Point mutations in a nanobody designed against ATP synthase subunit epsilon

The target is the epsilon subunit of F0F1 ATP synthase, part of the enzyme's central stalk, and the sequence used may cover only one of its domains. The site combines an exposed strand edge, a hydrophobic patch beside it and several charged residues around the rim. The binder is a 126-residue nanobody (VHH). All structures and binding outcomes described here are computer predictions, not measurements.

Target sequence: MKIKIVTPYKIVEFNNAKLIVFKTVEGEMGVLDKRAPIITKLAISDVRIQTEEGEEKLKVIDGFLHCDGNSNVVILTEEVGKPEEFDPHKFRKEE

Starting nanobody: QVQLQESGGGLVMTGGSLRLSCAVSGRTFDEYGMAWFRQAPGKEREFVSGMSRSGSATYSADSVKDRFTISRDKTKNTVYLQMNSLKPEDTAVYYCAATLGRSILGLGYESELDYWGQGTQVTVSS

Predicted structure:
Amino acid sequence: MKIKIVTPYKIVEFNNAKLIVFKTVEGEMGVLDKRAPIITKLAISDVRIQTEEGEEKLKVIDGFLHCDGNSNVVILTEEVGKPEEFDPHKFRKEE
Amino acid sequence: QVQLQESGGGLVMTGGSLRLSCAVSGRTFDEYGMAWFRQAPGKEREFVSGMSRSGSATYSADSVKDRFTISRDKTKNTVYLQMNSLKPEDTAVYYCAATLGRSILGLGYESELDYWGQGTQVTVSS
């Protein structure tokens, strides 16, 4: 499974991911390789990606996840970062 | 313990291409995440692109996306930066760096990179 995370400022790619776990407005969800096509809106959350190197944790702020059903996943988000760099209780979204 | 040597820099016309190489000394090449940084005259050094130790993940600055590609060759213990569609603003000294850290985003922070090469000059003329 290939995963591409695109923001206005950076691109992160995984070329052999086994699983991605993320949070939608309706709850936590996982995508395995060979899943049927899906488009979903992301909540602010930690995204977990399992690869042969282990689990990578990334935080995303809003956006969309598109899985095309051909083992390609694209995330369009305003920002991606290390989980310790984001405070999920930041007040900018509460205004 | 680990030494990095960049090569492949030079003068190129706008729109041209160069491939930078970073030779990594040591038997533990597979244990390092690798990154390219650059420093233009009068500016701070900035992140360009990085790759996880297996090559399964890459991270690139937006300014070079779709133009620069990072890759690695384990048989030659070498990391490459293929630079296409070069612009005058790409003119800089390019540095290779390595870390034992496992975070793909960590490659973008100079403080997380343990080993640095001496740099190679890239000059893009109009």

Residues are numbered sequentially along each chain, not by an antibody scheme. In the starting model, CDR2 and the following framework run along the target's strand edge, with main-chain hydrogen bonds from binder S56, T58, S60 and D62 to target N15, E13, I11 and Y9, respectively. Binder S52, S54 and S56 hydrogen-bond to target E53. In CDR3, I104 and L105 rest against the hydrophobic patch, Y109 hydrogen-bonds to target E85, and E112 forms a salt bridge with target K82. All mutations are in the binder, and each mutant is made from, and compared with, the best design so far.

Mutant 1. According to the prediction, Y59N/R102Y binds worse than the starting design. In CDR2, Y59 lies against target K10 and V12, whereas the smaller, polar asparagine keeps only V12. In CDR3, R102 grazes target E53 and E56, and tyrosine grazes only E56. Binder S103 gains a hydrogen bond to target E56, but binder G55 loses its main-chain bond to target N15. Reduced nonpolar cover at position 59 is a plausible cause, although neither mutation is tested alone.

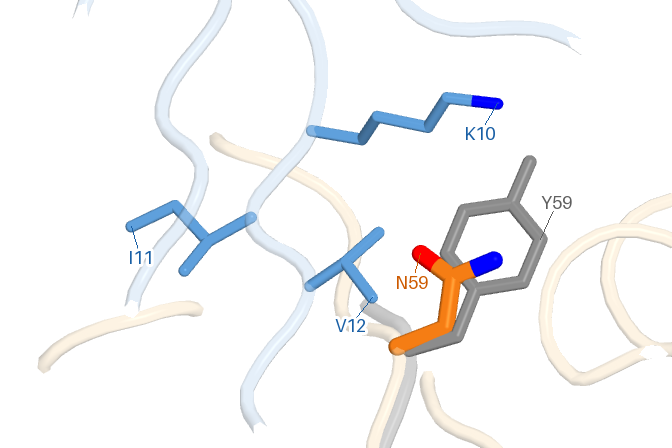
Close-up of Y59N with target K10, I11 and V12, showing the old side chain in gray, the new one in orange and target residues in blue. Each close-up shows one of several predicted models, with close polar atoms joined by dashes; some don't hold up in repeat predictions, and the text doesn't count them.

Mutant 2. S56N/Y109W is predicted to lower affinity sharply. The model cannot place the nanobody with confidence, so no new contacts can be described. The original S56 pairs with the main chain of target N15 and hydrogen-bonds to target E53, while Y109 hydrogen-bonds to target E85. Both replacements are larger and remove a hydroxyl group, and either could be responsible.

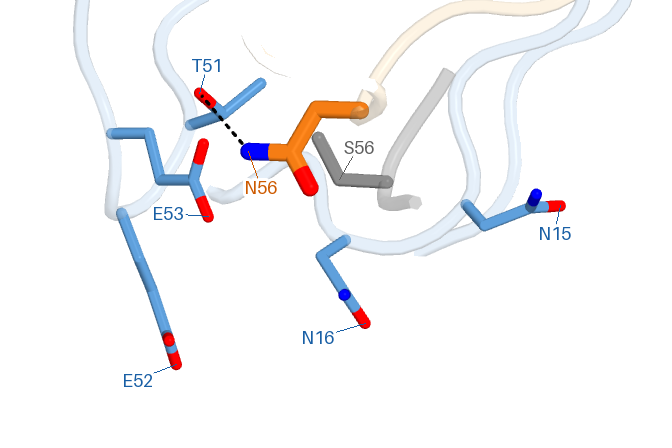
Close-up of S56N with target N15, N16, T51, E52 and E53.

Mutant 3. Modelling S56R/Y59P gives severely impaired binding, with no reliable docking. Arginine puts a long side chain where serine sits between target N15 and E53. Proline removes the ring that covers target K10 and V12 and restricts the backbone between binder T58 and S60, both of which pair with the target strand. Either crowding or a distorted strand could account for the result.

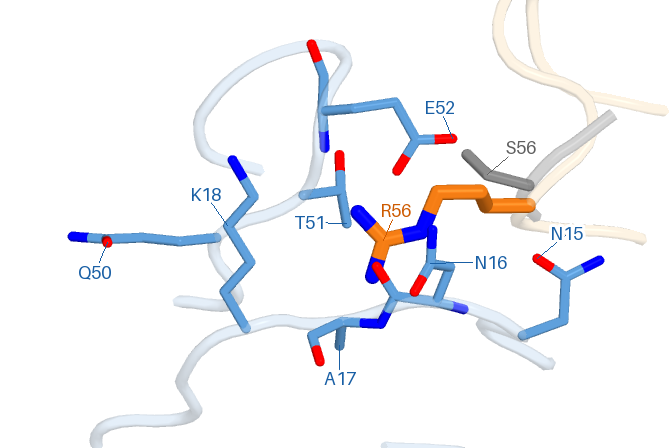
Close-up of S56R, laid onto the earlier design's pose, with target residues including N15, N16, T51 and E52.

Mutant 4. L105G is predicted to bind far worse than the best design so far, and its position on the target becomes uncertain. L105, in CDR3, nestles against target L58, G81 and K82. Glycine leaves that surface uncovered and makes the loop more flexible. Since this is the only mutation, the leucine appears to be a hydrophobic anchor.

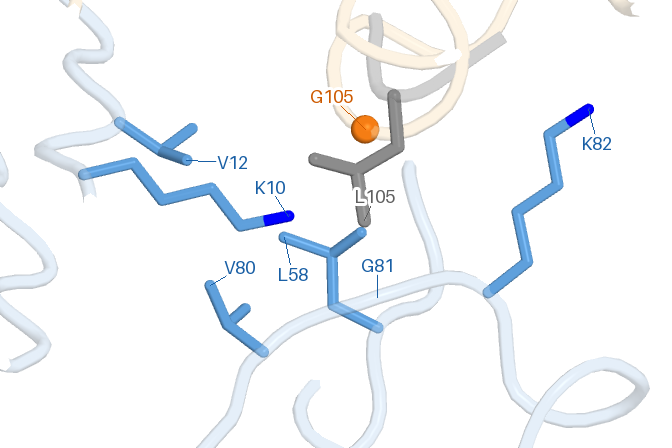
Close-up of L105G with target K10, V12, L58, V80, G81 and K82.

Mutant 5. S52N is computed to enhance affinity. At this CDR2 position, serine hydrogen-bonds to target E53, whereas asparagine simply rests against it. Binder S56 also loses its hydrogen bond to E53. Asparagine remains a compact, polar neighbour for a glutamate, but these contact changes do not explain the gain. S52N is carried forward.

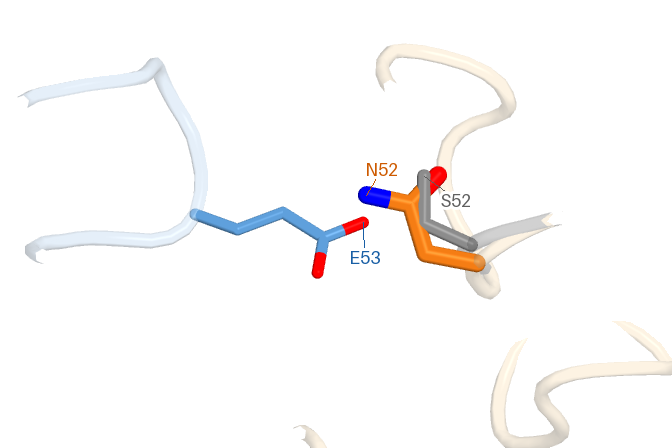
Close-up of S52N with target E53.

Mutant 6. The model indicates improved binding for T58V/S103Q. V58 keeps threonine's main-chain pairing with target E13, as expected of another β-branched residue suited to a strand. In CDR3, S103 only brushes target E56 and K82, but the longer glutamine lies along K82 and hydrogen-bonds to target E84. Elsewhere, binder N52 loses its contact with target E53, and binder K65 comes near the like-charged target K4. The reach of glutamine may outweigh these costs, though the two contributions are not separated. Both mutations join S52N in the best design so far.

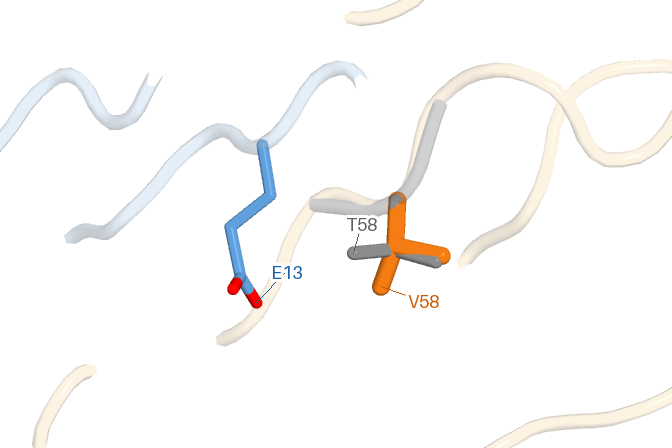
Close-up of T58V with target E13.

Mutant 7. According to the prediction, E112W binds far worse, and no dependable complex emerges. The CDR3 glutamate forms a salt bridge with target K82, which a bulky, neutral indole cannot replace. This single mutation suggests that the charge pair matters, although the added bulk may also interfere.

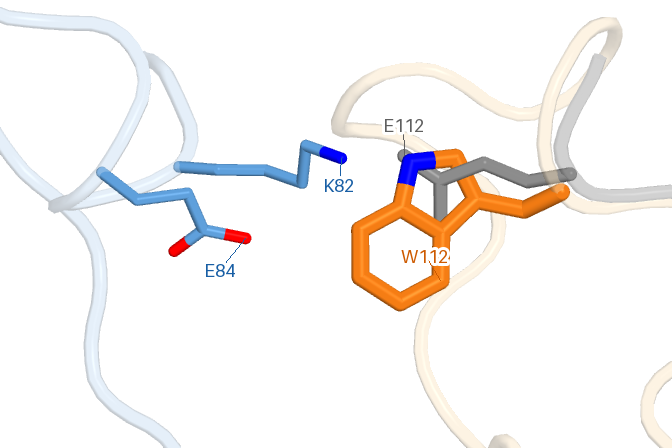
Close-up of E112W, laid onto the earlier design's pose, with target K82 and E84.

Mutant 8. Y109W, now on its own, is predicted to lower affinity greatly and leaves the binding mode unresolved. In the best design so far, Y109 contacts target K82 and E85 and hydrogen-bonds to the latter. The larger, less polar tryptophan probably fits poorly on this charged rim. It may also have been enough to cause the outcome of mutant 2.

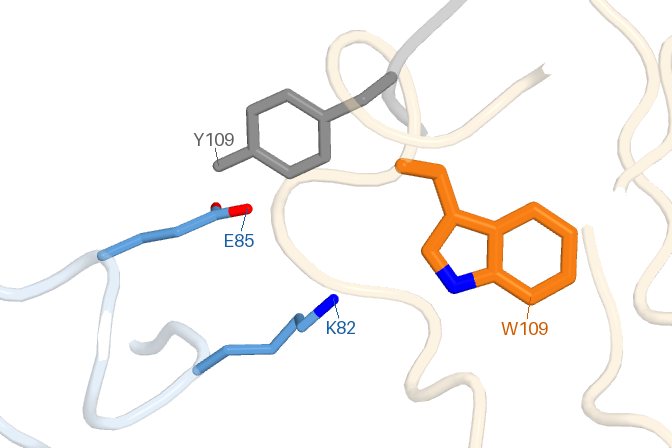
Close-up of Y109W with target K82 and E85.

Mutant 9. Modelled binding is severely impaired for I104F/G106D, which adopts no convincing position on the target. I104 sits against target V12 and E56 and hydrogen-bonds to E56 through its main chain, while G106 just grazes target K82. Phenylalanine may be too large for the space isoleucine fills, or aspartate may disturb a loop shape that depends on glycine. The nearby target lysine evidently does not make the added negative charge enough to compensate.

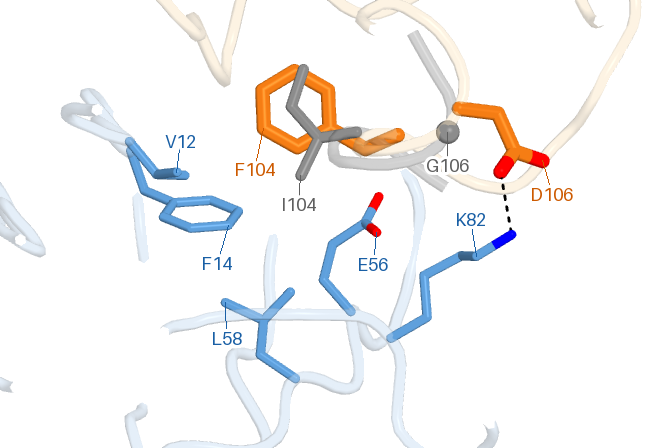
Close-up of I104F/G106D with target V12, F14, E56, L58 and K82.

Mutant 10. Y109F is predicted to bind far worse than the best design so far. Without the hydroxyl, the ring loses its hydrogen bond to target E85 and retains only faint contact with K82 and E85. The bonds from binder G55 to target N15 and from binder Q103 to target E84 also disappear. Together with Y109W, this suggests that an aromatic ring alone is insufficient and that the position prefers a polar tip.

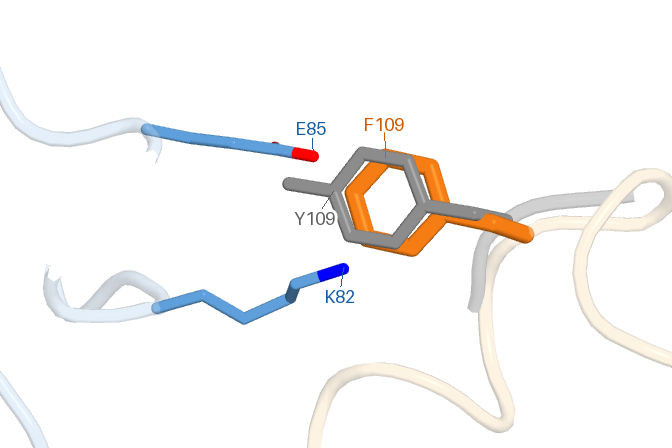
Close-up of Y109F with target K82 and E85.

Mutant 11. Q103S/G108P is computed to lower affinity steeply, with no trustworthy placement of the nanobody. Reverting to serine removes the side chain that reaches target K82 and E84. G108 has no consistent contact with the target, but proline would greatly restrict the CDR3 backbone. Because earlier designs dock with S103, the proline is the likelier cause, though it is not tested separately.

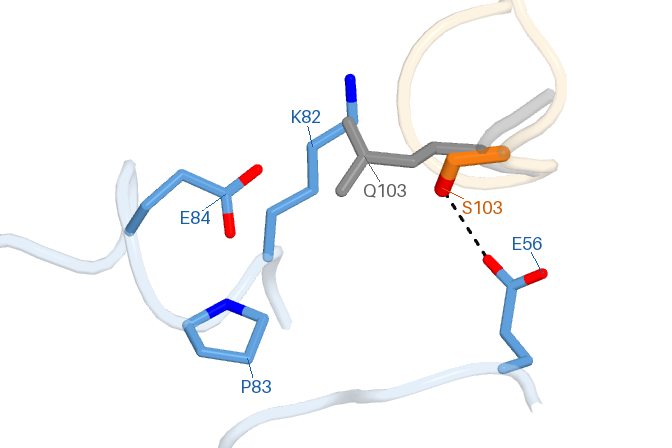
Close-up of Q103S with target E56, K82, P83 and E84.

Mutant 12. The model indicates strongly impaired binding for R53Y/G106Q. In CDR2, tyrosine makes fuller contact with target E53 than arginine does, and Q106, like glycine, only skims target K82. Binder S56 regains its hydrogen bond to target E53, while binder Q103 and I104 gain contact with target E56 and F14, respectively. However, the main-chain bond from binder S54 to target E53 is lost, as is the bond from binder Q103 to target E84. The added contacts apparently do not offset these losses, or the removal of a positive charge near an acidic surface.

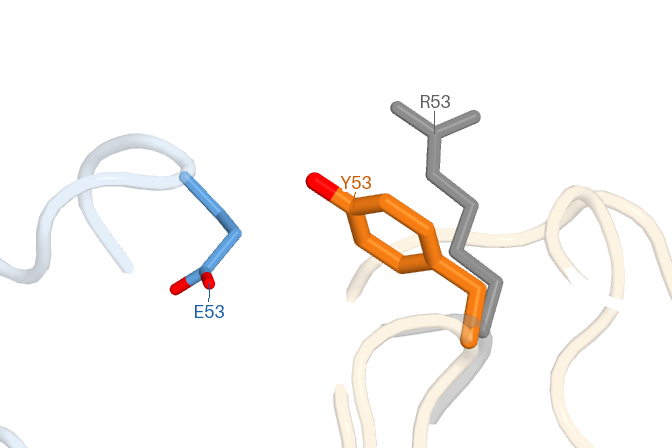
Close-up of R53Y with target E53.

Mutant 13. According to the prediction, S54H/R102N binds far worse, and the complex is poorly defined. S54, in CDR2, fits closely against target E53 and hydrogen-bonds to it through both main chain and side chain, whereas R102 has only a glancing contact with target E56. Histidine probably cannot reproduce the close fit of serine, but the loss of arginine's charge may contribute.

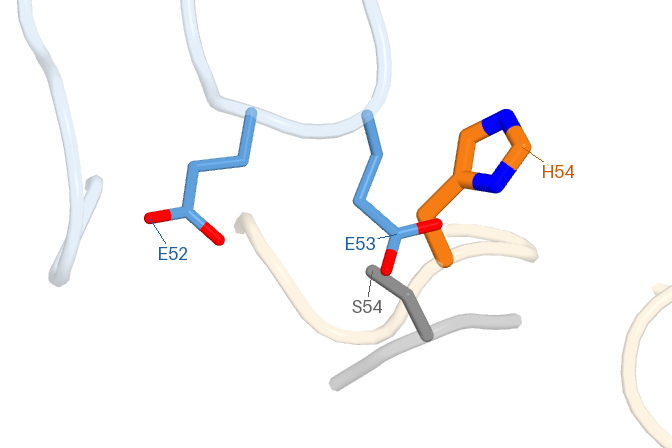
Close-up of S54H with target E52 and E53.

Mutant 14. Q103L is predicted to lower affinity. Leucine gives up glutamine's contact with target K82 and its hydrogen bond to target E84, and merely brushes target E56. A nonpolar side chain seems to have little to offer among these charged residues, which supports a role for the glutamine amide.

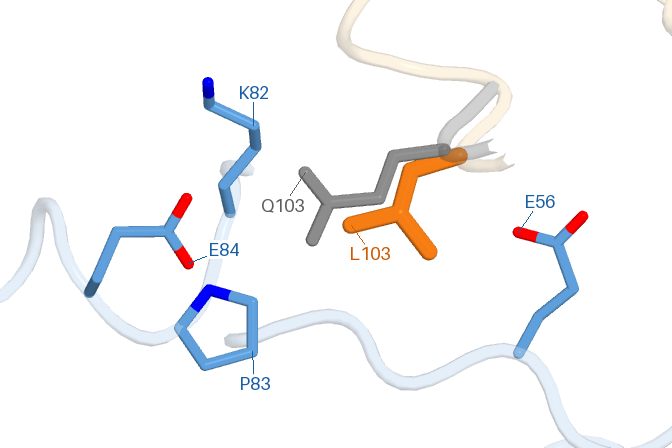
Close-up of Q103L with target E56, K82, P83 and E84.

Mutant 15. Modelled binding is greatly impaired for Q103W. Tryptophan lies against target G81 and K82 and hydrogen-bonds to the main chain of target K57, in place of glutamine's bond to E84. Meanwhile, binder Y109 loses its contact with target K82 and its bond to E85, and the salt bridge between binder E112 and target K82 breaks. The indole appears to win its own contacts at the expense of its CDR3 neighbours.

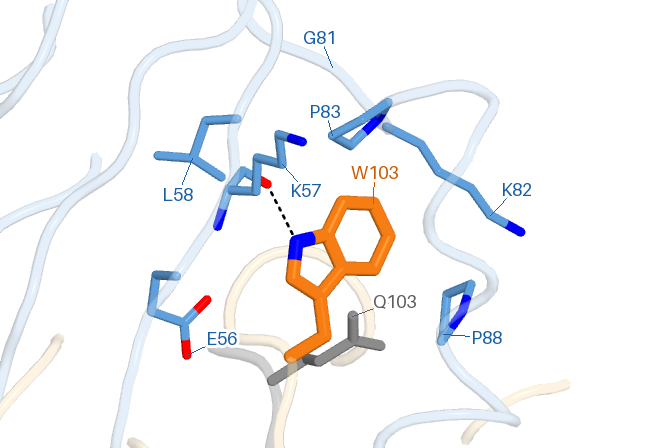
Close-up of Q103W with target residues including K57, G81 and K82.

Mutant 16. Y59L/Y109D is predicted to bind better than the best design so far. L59 keeps the contact with target K10 but not V12, and binder D62 gains contact with target I11. D109 gives up tyrosine's interactions with target E85 and only grazes K82, so the contacts do not readily explain the gain. Leucine may suit the aliphatic stem of target K10, and aspartate, unlike phenylalanine or tryptophan, offers a polar, negative group near target K82. Neither mutation can be credited alone, but the bond to E85 is evidently dispensable in this combination. Both are carried forward.

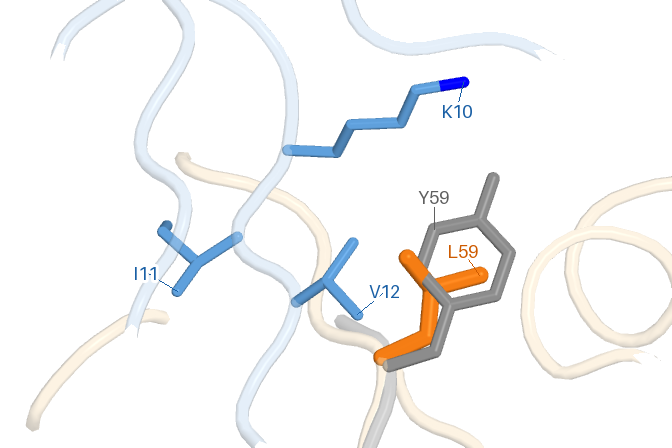
Close-up of Y59L with target K10, I11 and V12.

Mutant 17. R53K/R102Y is computed to lower affinity. In the best design so far, R53 rests against target E53, whereas lysine has no consistent contact, and binder S54 loses its main-chain bond to that glutamate. Y102 skims only target E56, where arginine skims both E53 and E56. Both replacements of R53 coincide with loss of the S54 bond, hinting that arginine helps position CDR2 beyond supplying charge. R102Y, shared with mutant 1, could equally be responsible.

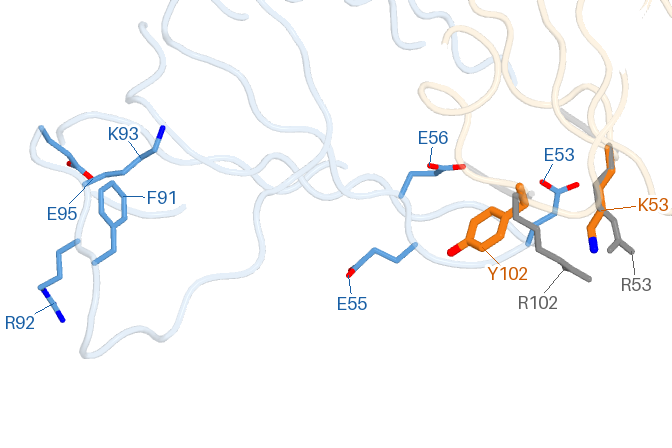
Close-up of R53K/R102Y with target residues including E53, E55 and E56.

Mutant 18. The model indicates severely impaired binding for S56V/L59R and finds no credible docked arrangement. Valine adds a branched, nonpolar group where S56 pairs with the main chain of target N15. Arginine replaces the leucine lying against target K10 and could be repelled by that lysine. Every replacement of S56 accompanies a large predicted loss, but always alongside another mutation.

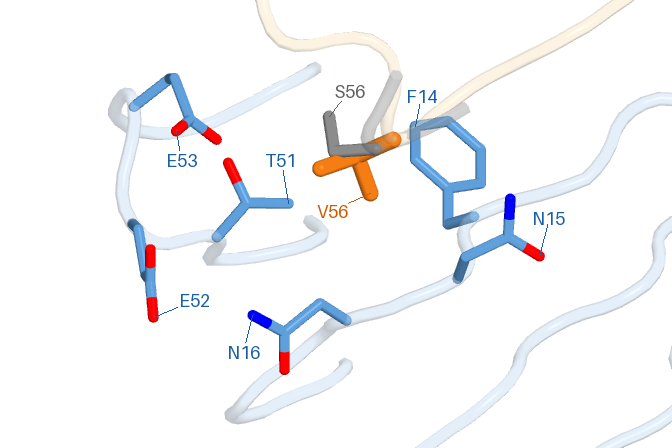
Close-up of S56V with target F14, N15, N16, T51, E52 and E53.

The best design overall is mutant 16, which carries S52N/T58V/Y59L/S103Q/Y109D. It is predicted to bind far better than the starting nanobody, with moderate confidence in the interface. In its model, binder N52 hydrogen-bonds to target E53, while Q103 and D109 are not among the main contacts.

Final nanobody: QVQLQESGGGLVMTGGSLRLSCAVSGRTFDEYGMAWFRQAPGKEREFVSGMNRSGSAVLSADSVKDRFTISRDKTKNTVYLQMNSLKPEDTAVYYCAATLGRQILGLGDESELDYWGQGTQVTVSS

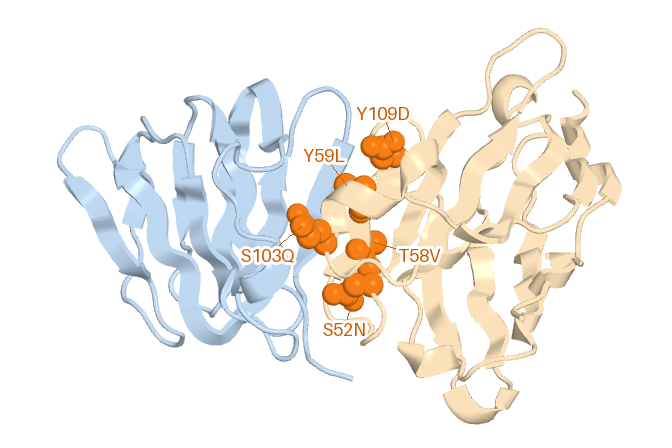
The whole final complex, with the target in pale blue, the binder in pale orange and side chains that differ from the start as orange spheres.

The predictions favor a binder that preserves the main-chain pairing of positions 56, 58, 60 and 62 with the target strand edge. Valine is compatible at 58 and leucine at 59, whereas asparagine, proline and arginine at 59 appear only in mutants with weaker predicted binding. Around target E53, the favored residues are asparagine at 52, arginine at 53 and small serines at 54 and 56, although only position 52 is tested alone.

In CDR3, the predictions favor aliphatic side chains at 104 and 105 to cover the patch around target V12, L58 and V80, with the firmest evidence for L105. The charged rim around target K82 is best matched by glutamate at 112, glutamine at 103 and a polar-tipped residue at 109, either tyrosine or, together with L59, aspartate. The clearest changes to avoid are removing the L105 side chain, placing tryptophan at 103, 109 or 112, and introducing leucine at 103 or phenylalanine at 109. On weaker evidence from paired mutations, R102, G106 and G108 are best left unchanged.